The target is a DUF4440 domain-containing protein from Mycobacteroides.

Target sequence: MTTSEYRPATTAEGHPAAWASAFNTLDPDNTDKFNSEDTIFIPEPGYVLKGPGPLRAAMQEFMNLGLPIQERIRHVYESNGIALVIVDWKVEGEANGEYVSLSGTGADVIQRGSDGRWRYLIDNPFGTA

Starting nanobody, numbered sequentially along the chain: QVQLVESGGGLVQAGGSLRLSCAASGLDIDFRVTGWFRQAPGKEREFVAAISLREDTKYADSVKGRFTISRDNSKNTQYLQMNSLKPEDTAVYYCAASLGYDMDPRGSYAYWGQGTQVTVSS

Predicted complex (target, then binder):
């Protein structure tokens, strides 16, 4: 199962850790597995990004920092194959000779697919702002 | 490889104007917050202006009404129009790009240019 190492979680509560493990490989091929064709990304309040190309490009820019993400789940509320995830996240450290400190509280929506795996429907990293 | 390259700095007399440019490569400026910071000798780098993905703008109080940030997305370039310049505007001006949504915290800015010197003489 070598290519399945960074696959989506089989539980809603497992999604944040599984995604963070994929992100921390710094390879967008791994985080792409956590999206579907319907996934949207909200890089700032009120701005919606759609489509696998733009989503991958946005993730690549975060990964270009070369810094790991840290996450702490606040809440996971699951109903009928859909879950609302409230998660604190932080990416910080030295990049390009500068100290970077990015953080937020996400309000994400994840959905269980027909394969039993949870993927983003709405990736909303600044969702409480 | 992300690069932000400033140009347009120089020496100007008080009350004059300058237009700074920042050409970006390796990232697309219309998909993130971009802005300008400045650093005077012996001082911390401070926020000047920023523009968001939705093109909302934010300015430091000291430059409101005098400076205008803008973008030309077809050239992947942002600008800072600086009018009514004062000696206290003397600084190195840095172009910066953020991966966050907050426009003024320095720590949200992940990419920085080399800076361009602006000197305002009395």
């Amino acid at each position: 199962m070598t290519t399945s190492e960074y696959r989506p979680a089989t539980t809603a509560e497992g999604h944040p850790a599984a995604w963070a493990s994929a992100f921390n490989t710094l390879d967008p091929d791994n985080t792409d597995k956590f999206n579907s064709e319907d996934t949207i990304f909200i890089p700032e309040p009120g701005y919606v990004l759609k489509g696998p190309g733009p989503l991958r490009a946005a993730m690549q820019e975060f990964m270009n920092l070369g810094l790991p993400i840290q996450e702490r789940i606040r809440h996971v509320y699951e109903s009928n194959g859909i879950a609302l995830v409230i998660v604190d996240w932080k990416v910080e450290g030295e990049a390009n000779g500068e100290y970077v400190s990015l953080s937020g509280t996400g309000a994400d929506v994840i959905q269980r697919g027909s394969d039993g795996r949870w993927r983003y429907l709405i990736d909303n990293p600044f969702g409480t702002a | 490889q992300v690069q932000l390259v400033e140009s347009g700095g120089g020496l100007v007399q008080a009350g004059g104007s300058l237009r700074l440019s920042c050409a970006a490569s390796g990232l697309d400026i219309d998909f993130r917050v971009t802005g300008w910071f400045r650093q005077a000798p012996g001082k911390e780098r401070e926020f000047v202006a920023a523009i968001s993905l939705r093109e909302d703008t934010k300015y430091a109080d000291s430059v409101k009404g005098r400076f205008t940030i803008s973008r030309d997305n077809s050239k992947n370039t942002q600008y800072l129009q600086m009018n009514s310049l004062k000696p206290e505007d003397t600084a190195v001006y840095y172009c910066a790009a953020s991966l966050g949504y907050d426009m003024d915290p320095r720590g949200s800015y992940a990419y920085w240019g080399q800076g361009t010197q602006v000197t305002v003489s009395s």

Every structure and binding outcome here comes from prediction, and none was measured.

## Design 1: R32H and G107D

The nanobody's R32 formed a salt bridge with target E61, while G107 shared a backbone hydrogen bond with target S101. Variant R32H/G107D was predicted to be a weaker binder and could not be placed reliably on the target. Histidine, shorter and mostly neutral, may have failed to replace the bridge. The starting sequence remained the working design.

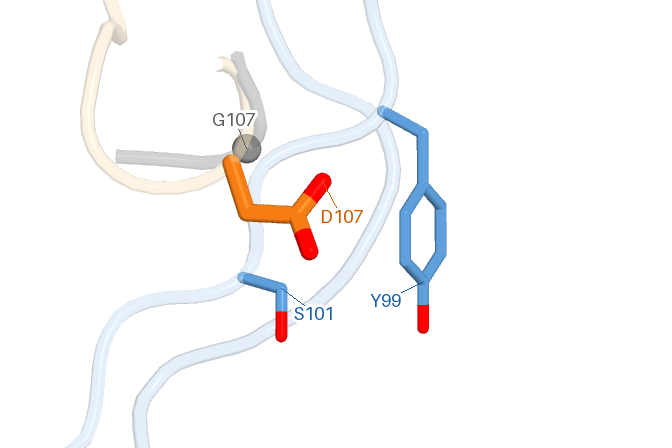
G107D overlaid on the earlier pose near target Y99 and S101, with the old side chain gray, the new one orange and target residues blue. Dashes in these pictures mark polar contacts in a single prediction; the text counts only contacts that most of the models share.

## Design 2: F31Y and R54G

F31 grazed target Y47 and L49. R54 lay against target E44, G46 and Y47, with hydrogen bonds to E44 and P45. The model suggested that these substitutions lowered affinity, and it gave no dependable pose. Losing arginine's side chain was a plausible cause, leaving the tyrosine's own effect unknown.

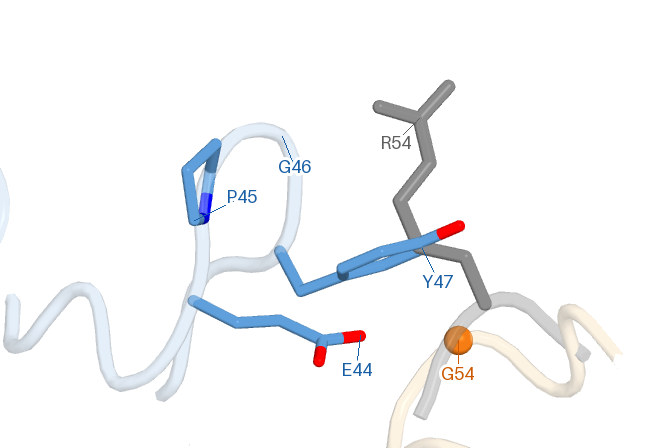
R54G beside target E44, P45, G46 and Y47.

## Design 3: L99V and Y111N

L99 nestled among target E61, F62, L65 and L102, and Y111 hydrogen-bonded to the E61 backbone. Predicted binding trailed that of the working design, with the complex left uncertain. Both replacements were shorter and may have fallen short of their partners.

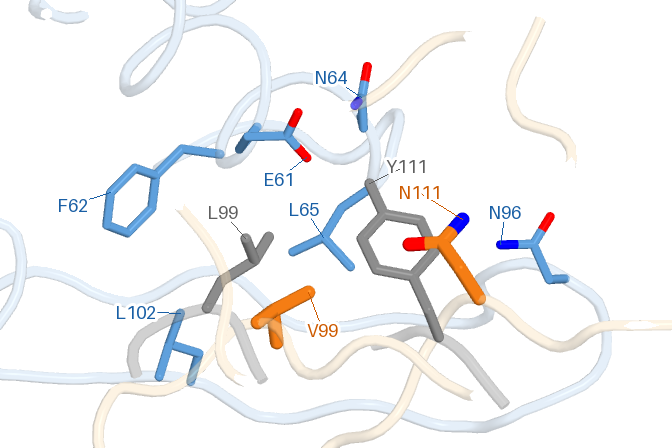
L99V and Y111N near target E61, F62, L65 and L102.

## Design 4: S52D and Y101A

S52 hydrogen-bonded to target E44, and Y101 rested on target E44, P45, F126 and A129. With these substitutions, the nanobody was expected to bind less tightly, and no convincing pose emerged. Aspartate could have repelled E44, while alanine gave up a broad aromatic surface.

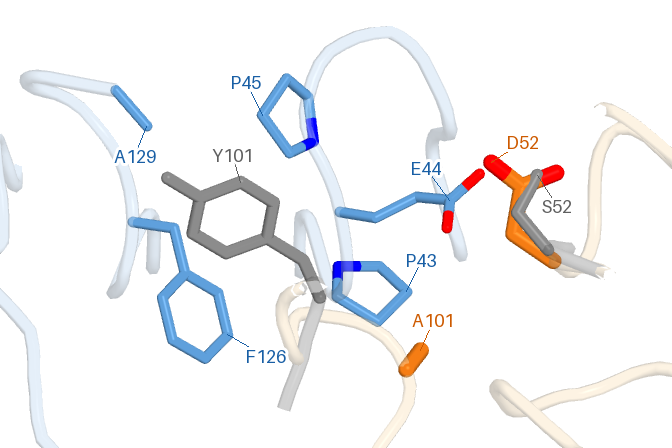
Y101A and S52D overlaid on the earlier pose near target E44, P45, F126 and A129.

## Design 5: F31W and A110G

F31 made only glancing contact with target Y47 and L49, while A110 touched target L65. The variant behaved as a poorer binder in the model, without a reliable placement. Tryptophan may have been too bulky, or glycine may have loosened CDR3, the third binding loop.

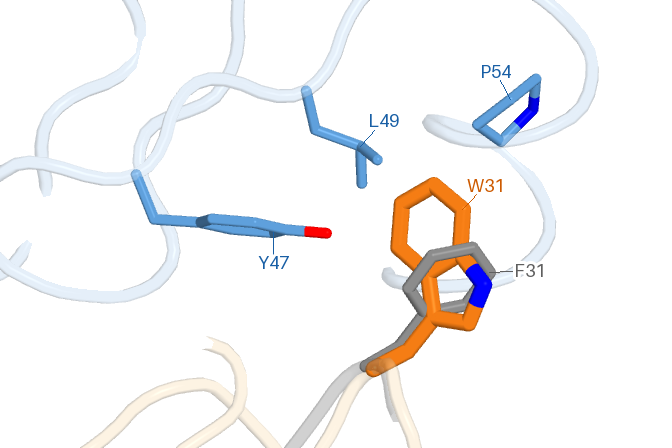
F31W overlaid on the earlier pose near target Y47, L49 and P54.

## Design 6: R32H and G100S

R32 supplied the salt bridge to target E61, and G100 brushed target L102 and F126. Modelled affinity came out lower than before, with no trustworthy pose. This second setback involving R32H hinted that the positive charge mattered, though histidine was never tested alone.

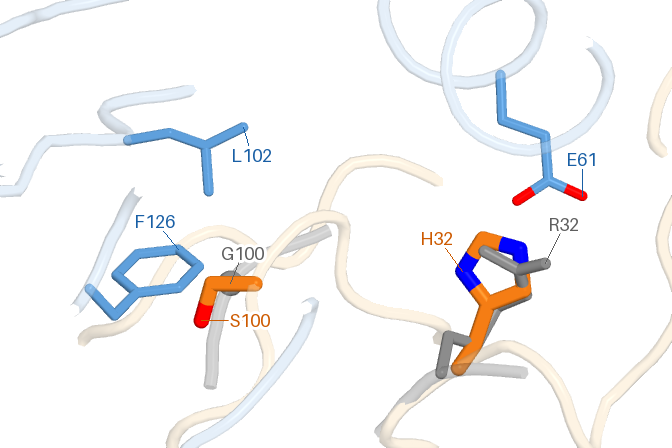
R32H and G100S overlaid on the earlier pose near target E61, L102 and F126.

## Design 7: L53S and R54L

L53 lay against target P43, E44 and Y47, with a backbone hydrogen bond to E44. Its neighbor R54 hydrogen-bonded to target E44 and P45. Predicted binding fell below the working design's, and the pose was uncertain. Leucine could not reproduce arginine's side-chain hydrogen bonding, a possible explanation that left serine's contribution open.

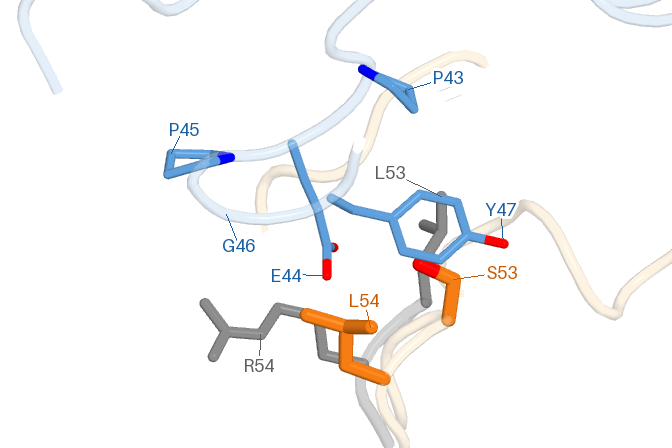
R54L and L53S overlaid on the earlier pose along target P43 to Y47.

## Design 8: D28E and L99E

D28 just reached target E61, while L99 sat against it and the hydrophobic F62, L65 and L102. This nanobody was expected to hold the target less tightly and found no convincing placement. Glutamate at 99 would have put a negative charge in greasy surroundings beside another acid, probably a costly arrangement.

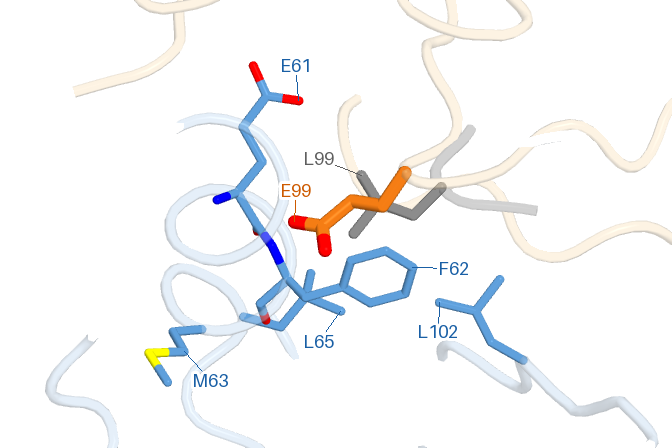
L99E overlaid on the earlier pose near target E61, F62, L65 and L102.

## Design 9: L53Y and Y111K

L53 contacted target P43, E44 and Y47, and Y111 bonded to the backbone of target E61. The variant was a compromised binder in the prediction, lacking a dependable pose. A ring at 53 might have crowded the target loop, while flexible lysine might have been a poor substitute for tyrosine.

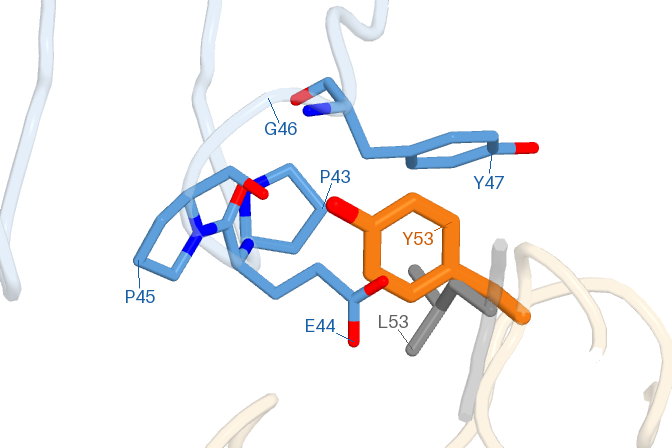
L53Y overlaid on the earlier pose along target P43 to Y47.

## Design 10: S52T and L53T

S52 and L53 both hydrogen-bonded to target E44, the latter through the backbone. The model suggested reduced affinity and could not settle on a complex. Threonine branches close to the backbone, so two in succession may have distorted CDR2. After this result, the working design was still the starting sequence.

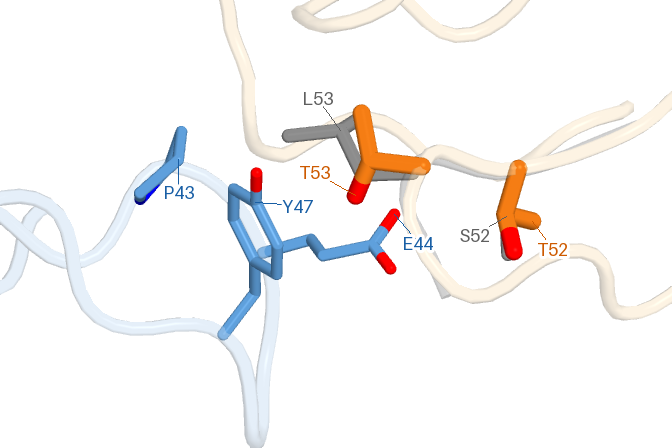
L53T and S52T overlaid on the earlier pose near target P43, E44 and Y47.

## Design 11: F31I and L53S

F31 skimmed target Y47 and L49, while L53 leaned on target P43, E44 and Y47. Predicted binding far surpassed that of the working design, and both substitutions were carried forward.

I31 fitted against target P43, Y47, L49 and A58. S53 kept the backbone bond to E44 and contact with Y47, and added another hydrogen bond to E44. Nearby, nanobody L27 and D28 engaged target E61, and D30 hydrogen-bonded to Y47, although S52 and R54 lost their bonds to E44.

Closer seating of CDR1 and a polar partner for E44 probably helped. L53S had also appeared in design 7, so its value may depend on its neighbors, and neither substitution could take sole credit.

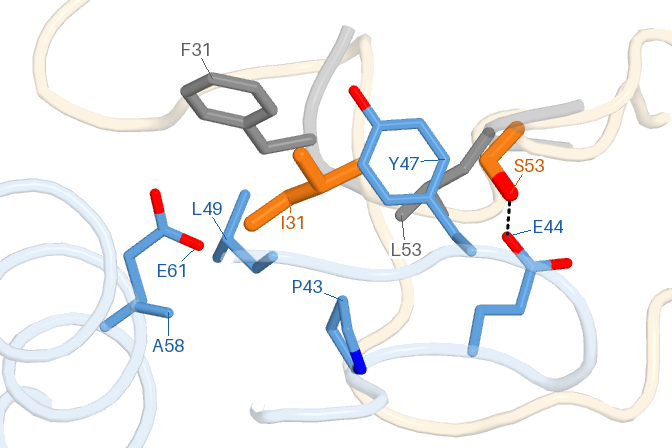
L53S and F31I near target P43, E44, Y47, L49, A58 and E61.

## Design 12: Y109G and Y111F

Y109 lightly touched target V100. Y111 rested on target L65 and hydrogen-bonded to the E61 backbone. With these substitutions, the nanobody was expected to bind much less tightly.

F111 contacted target L65 and N96 but lost the hydrogen bond, while G109 only grazed target V100, S101 and L102. Nanobody L99 lost touch with L102, and A110 with L65 and V100. The missing hydroxyl, a more flexible loop, or both may have unseated CDR3.

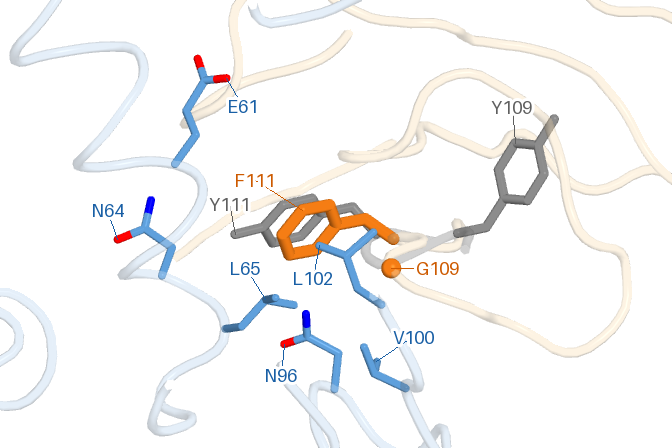
Y111F and Y109G near target E61, L65, N96, V100 and L102.

## Design 13: S52D and S108T

S52 now sat at the edge of contact with target E44, as did S108 with target S101 and L102. The variant was modelled as a far weaker binder, with no reliable pose. Such faint contacts explained little, though repulsion between aspartate and E44 would also fit design 4.

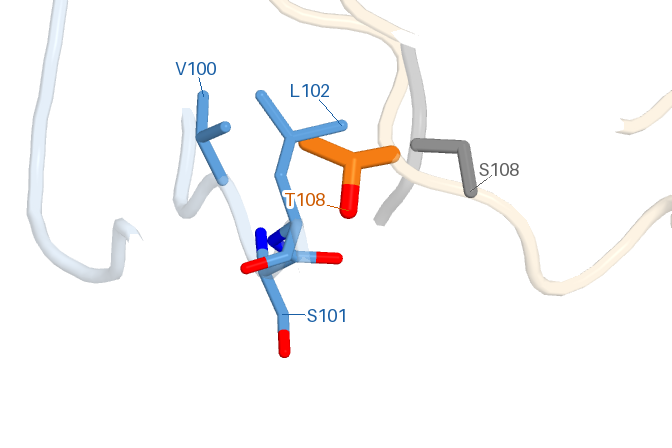
S108T overlaid on the earlier pose near target V100, S101 and L102.

## Design 14: L99R and G107D

L99 occupied the patch formed by target E61, F62, L65 and L102, and G107 paired with target S101 through the backbone. The model suggested sharply lower affinity and left the complex uncertain. Arginine was probably too long and polar for that patch, despite the nearby acid. Aspartate may also have disturbed a backbone shape that suited glycine.

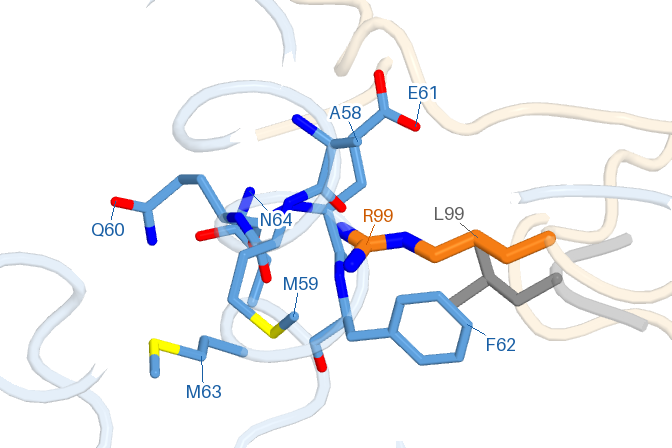
L99R overlaid on the earlier pose along target A58 to N64.

## Design 15: V33S and G100L

V33 touched target E44, while G100 lay just within reach of target L102 and F126. Predicted binding lagged far behind the working design's, without a credible placement. Together with G100S earlier, this suggested little room for a side chain at 100, although V33S could have contributed.

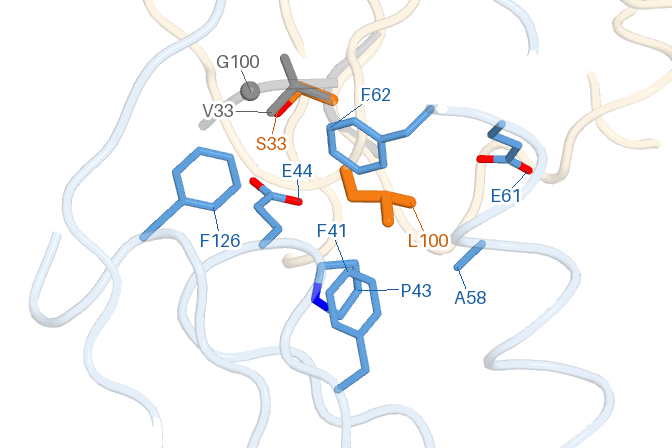
G100L and V33S overlaid on the earlier pose near target P43, E44, F62 and F126.

## Design 16: R32Q and L99G

R32 bridged to target E61 and hydrogen-bonded to the A58 backbone. L99 covered target E61, F62, L65 and L102. This nanobody was expected to bind far more weakly, and no dependable pose emerged. Removing both a charge pair and a hydrophobic side chain likely stripped away much of its hold on the target helix.

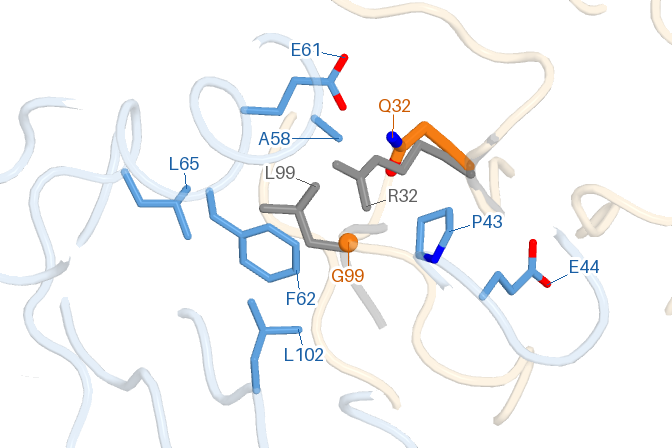
L99G and R32Q overlaid on the earlier pose near target A58, E61, F62, L65 and L102.

## Design 17: I31Y and V33P

I31 sat against target P43, Y47, L49 and A58, and V33 against target E44. The variant behaved as an improved binder in the model and became the working design.

Y31 spanned target P43, E44, Y47 and L49 and hydrogen-bonded to E61, while P33 made no lasting target contact. Nanobody Y101 gained contact with E44. R32 lost its bond to A58, and S53 lost its backbone bond to E44 and its contact with Y47.

Tyrosine plausibly helped by combining a broad ring with a polar tip, and proline may have stiffened CDR1. Design 2 had also carried Y31, but alongside R54G and without S53 or P33, so context probably mattered.

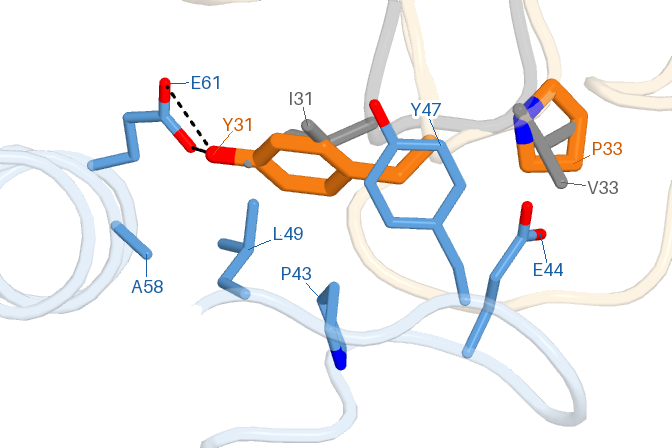
I31Y and V33P near target P43, E44, Y47, L49, A58 and E61.

## What the predictions favor

Design 17 was the best overall. It carried F31Y, V33P and L53S relative to the start and was predicted to bind far better, with a confidently modelled interface.

Final sequence: QVQLVESGGGLVQAGGSLRLSCAASGLDIDYRPTGWFRQAPGKEREFVAAISSREDTKYADSVKGRFTISRDNSKNTQYLQMNSLKPEDTAVYYCAASLGYDMDPRGSYAYWGQGTQVTVSS

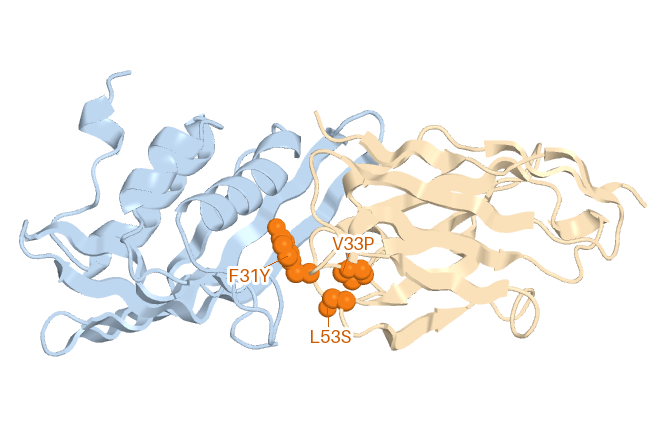
The final complex, with the target pale blue, the nanobody pale orange and side chains that differ from the start as orange spheres.

Around the target's P43 to L49 loop, the predictions favored tyrosine at nanobody position 31, a small hydrogen-bonding serine at 53 and arginine at 54, with Y101 reaching across to target F126 and A129. On the target helix, they favored R32 opposite E61, a medium-sized hydrophobic L99 against F62 and L65, and Y111 with its hydroxyl intact. G107 paired with the backbone of target S101, while framework R45 and W112 held target E98.

The changes to avoid were an acid at 52 beside target E44, charged or shorter residues at 99, loss of either arginine at 32 or 54, and side chains at glycines 100 and 107. Because substitutions always came in pairs, each of these preferences remained an inference.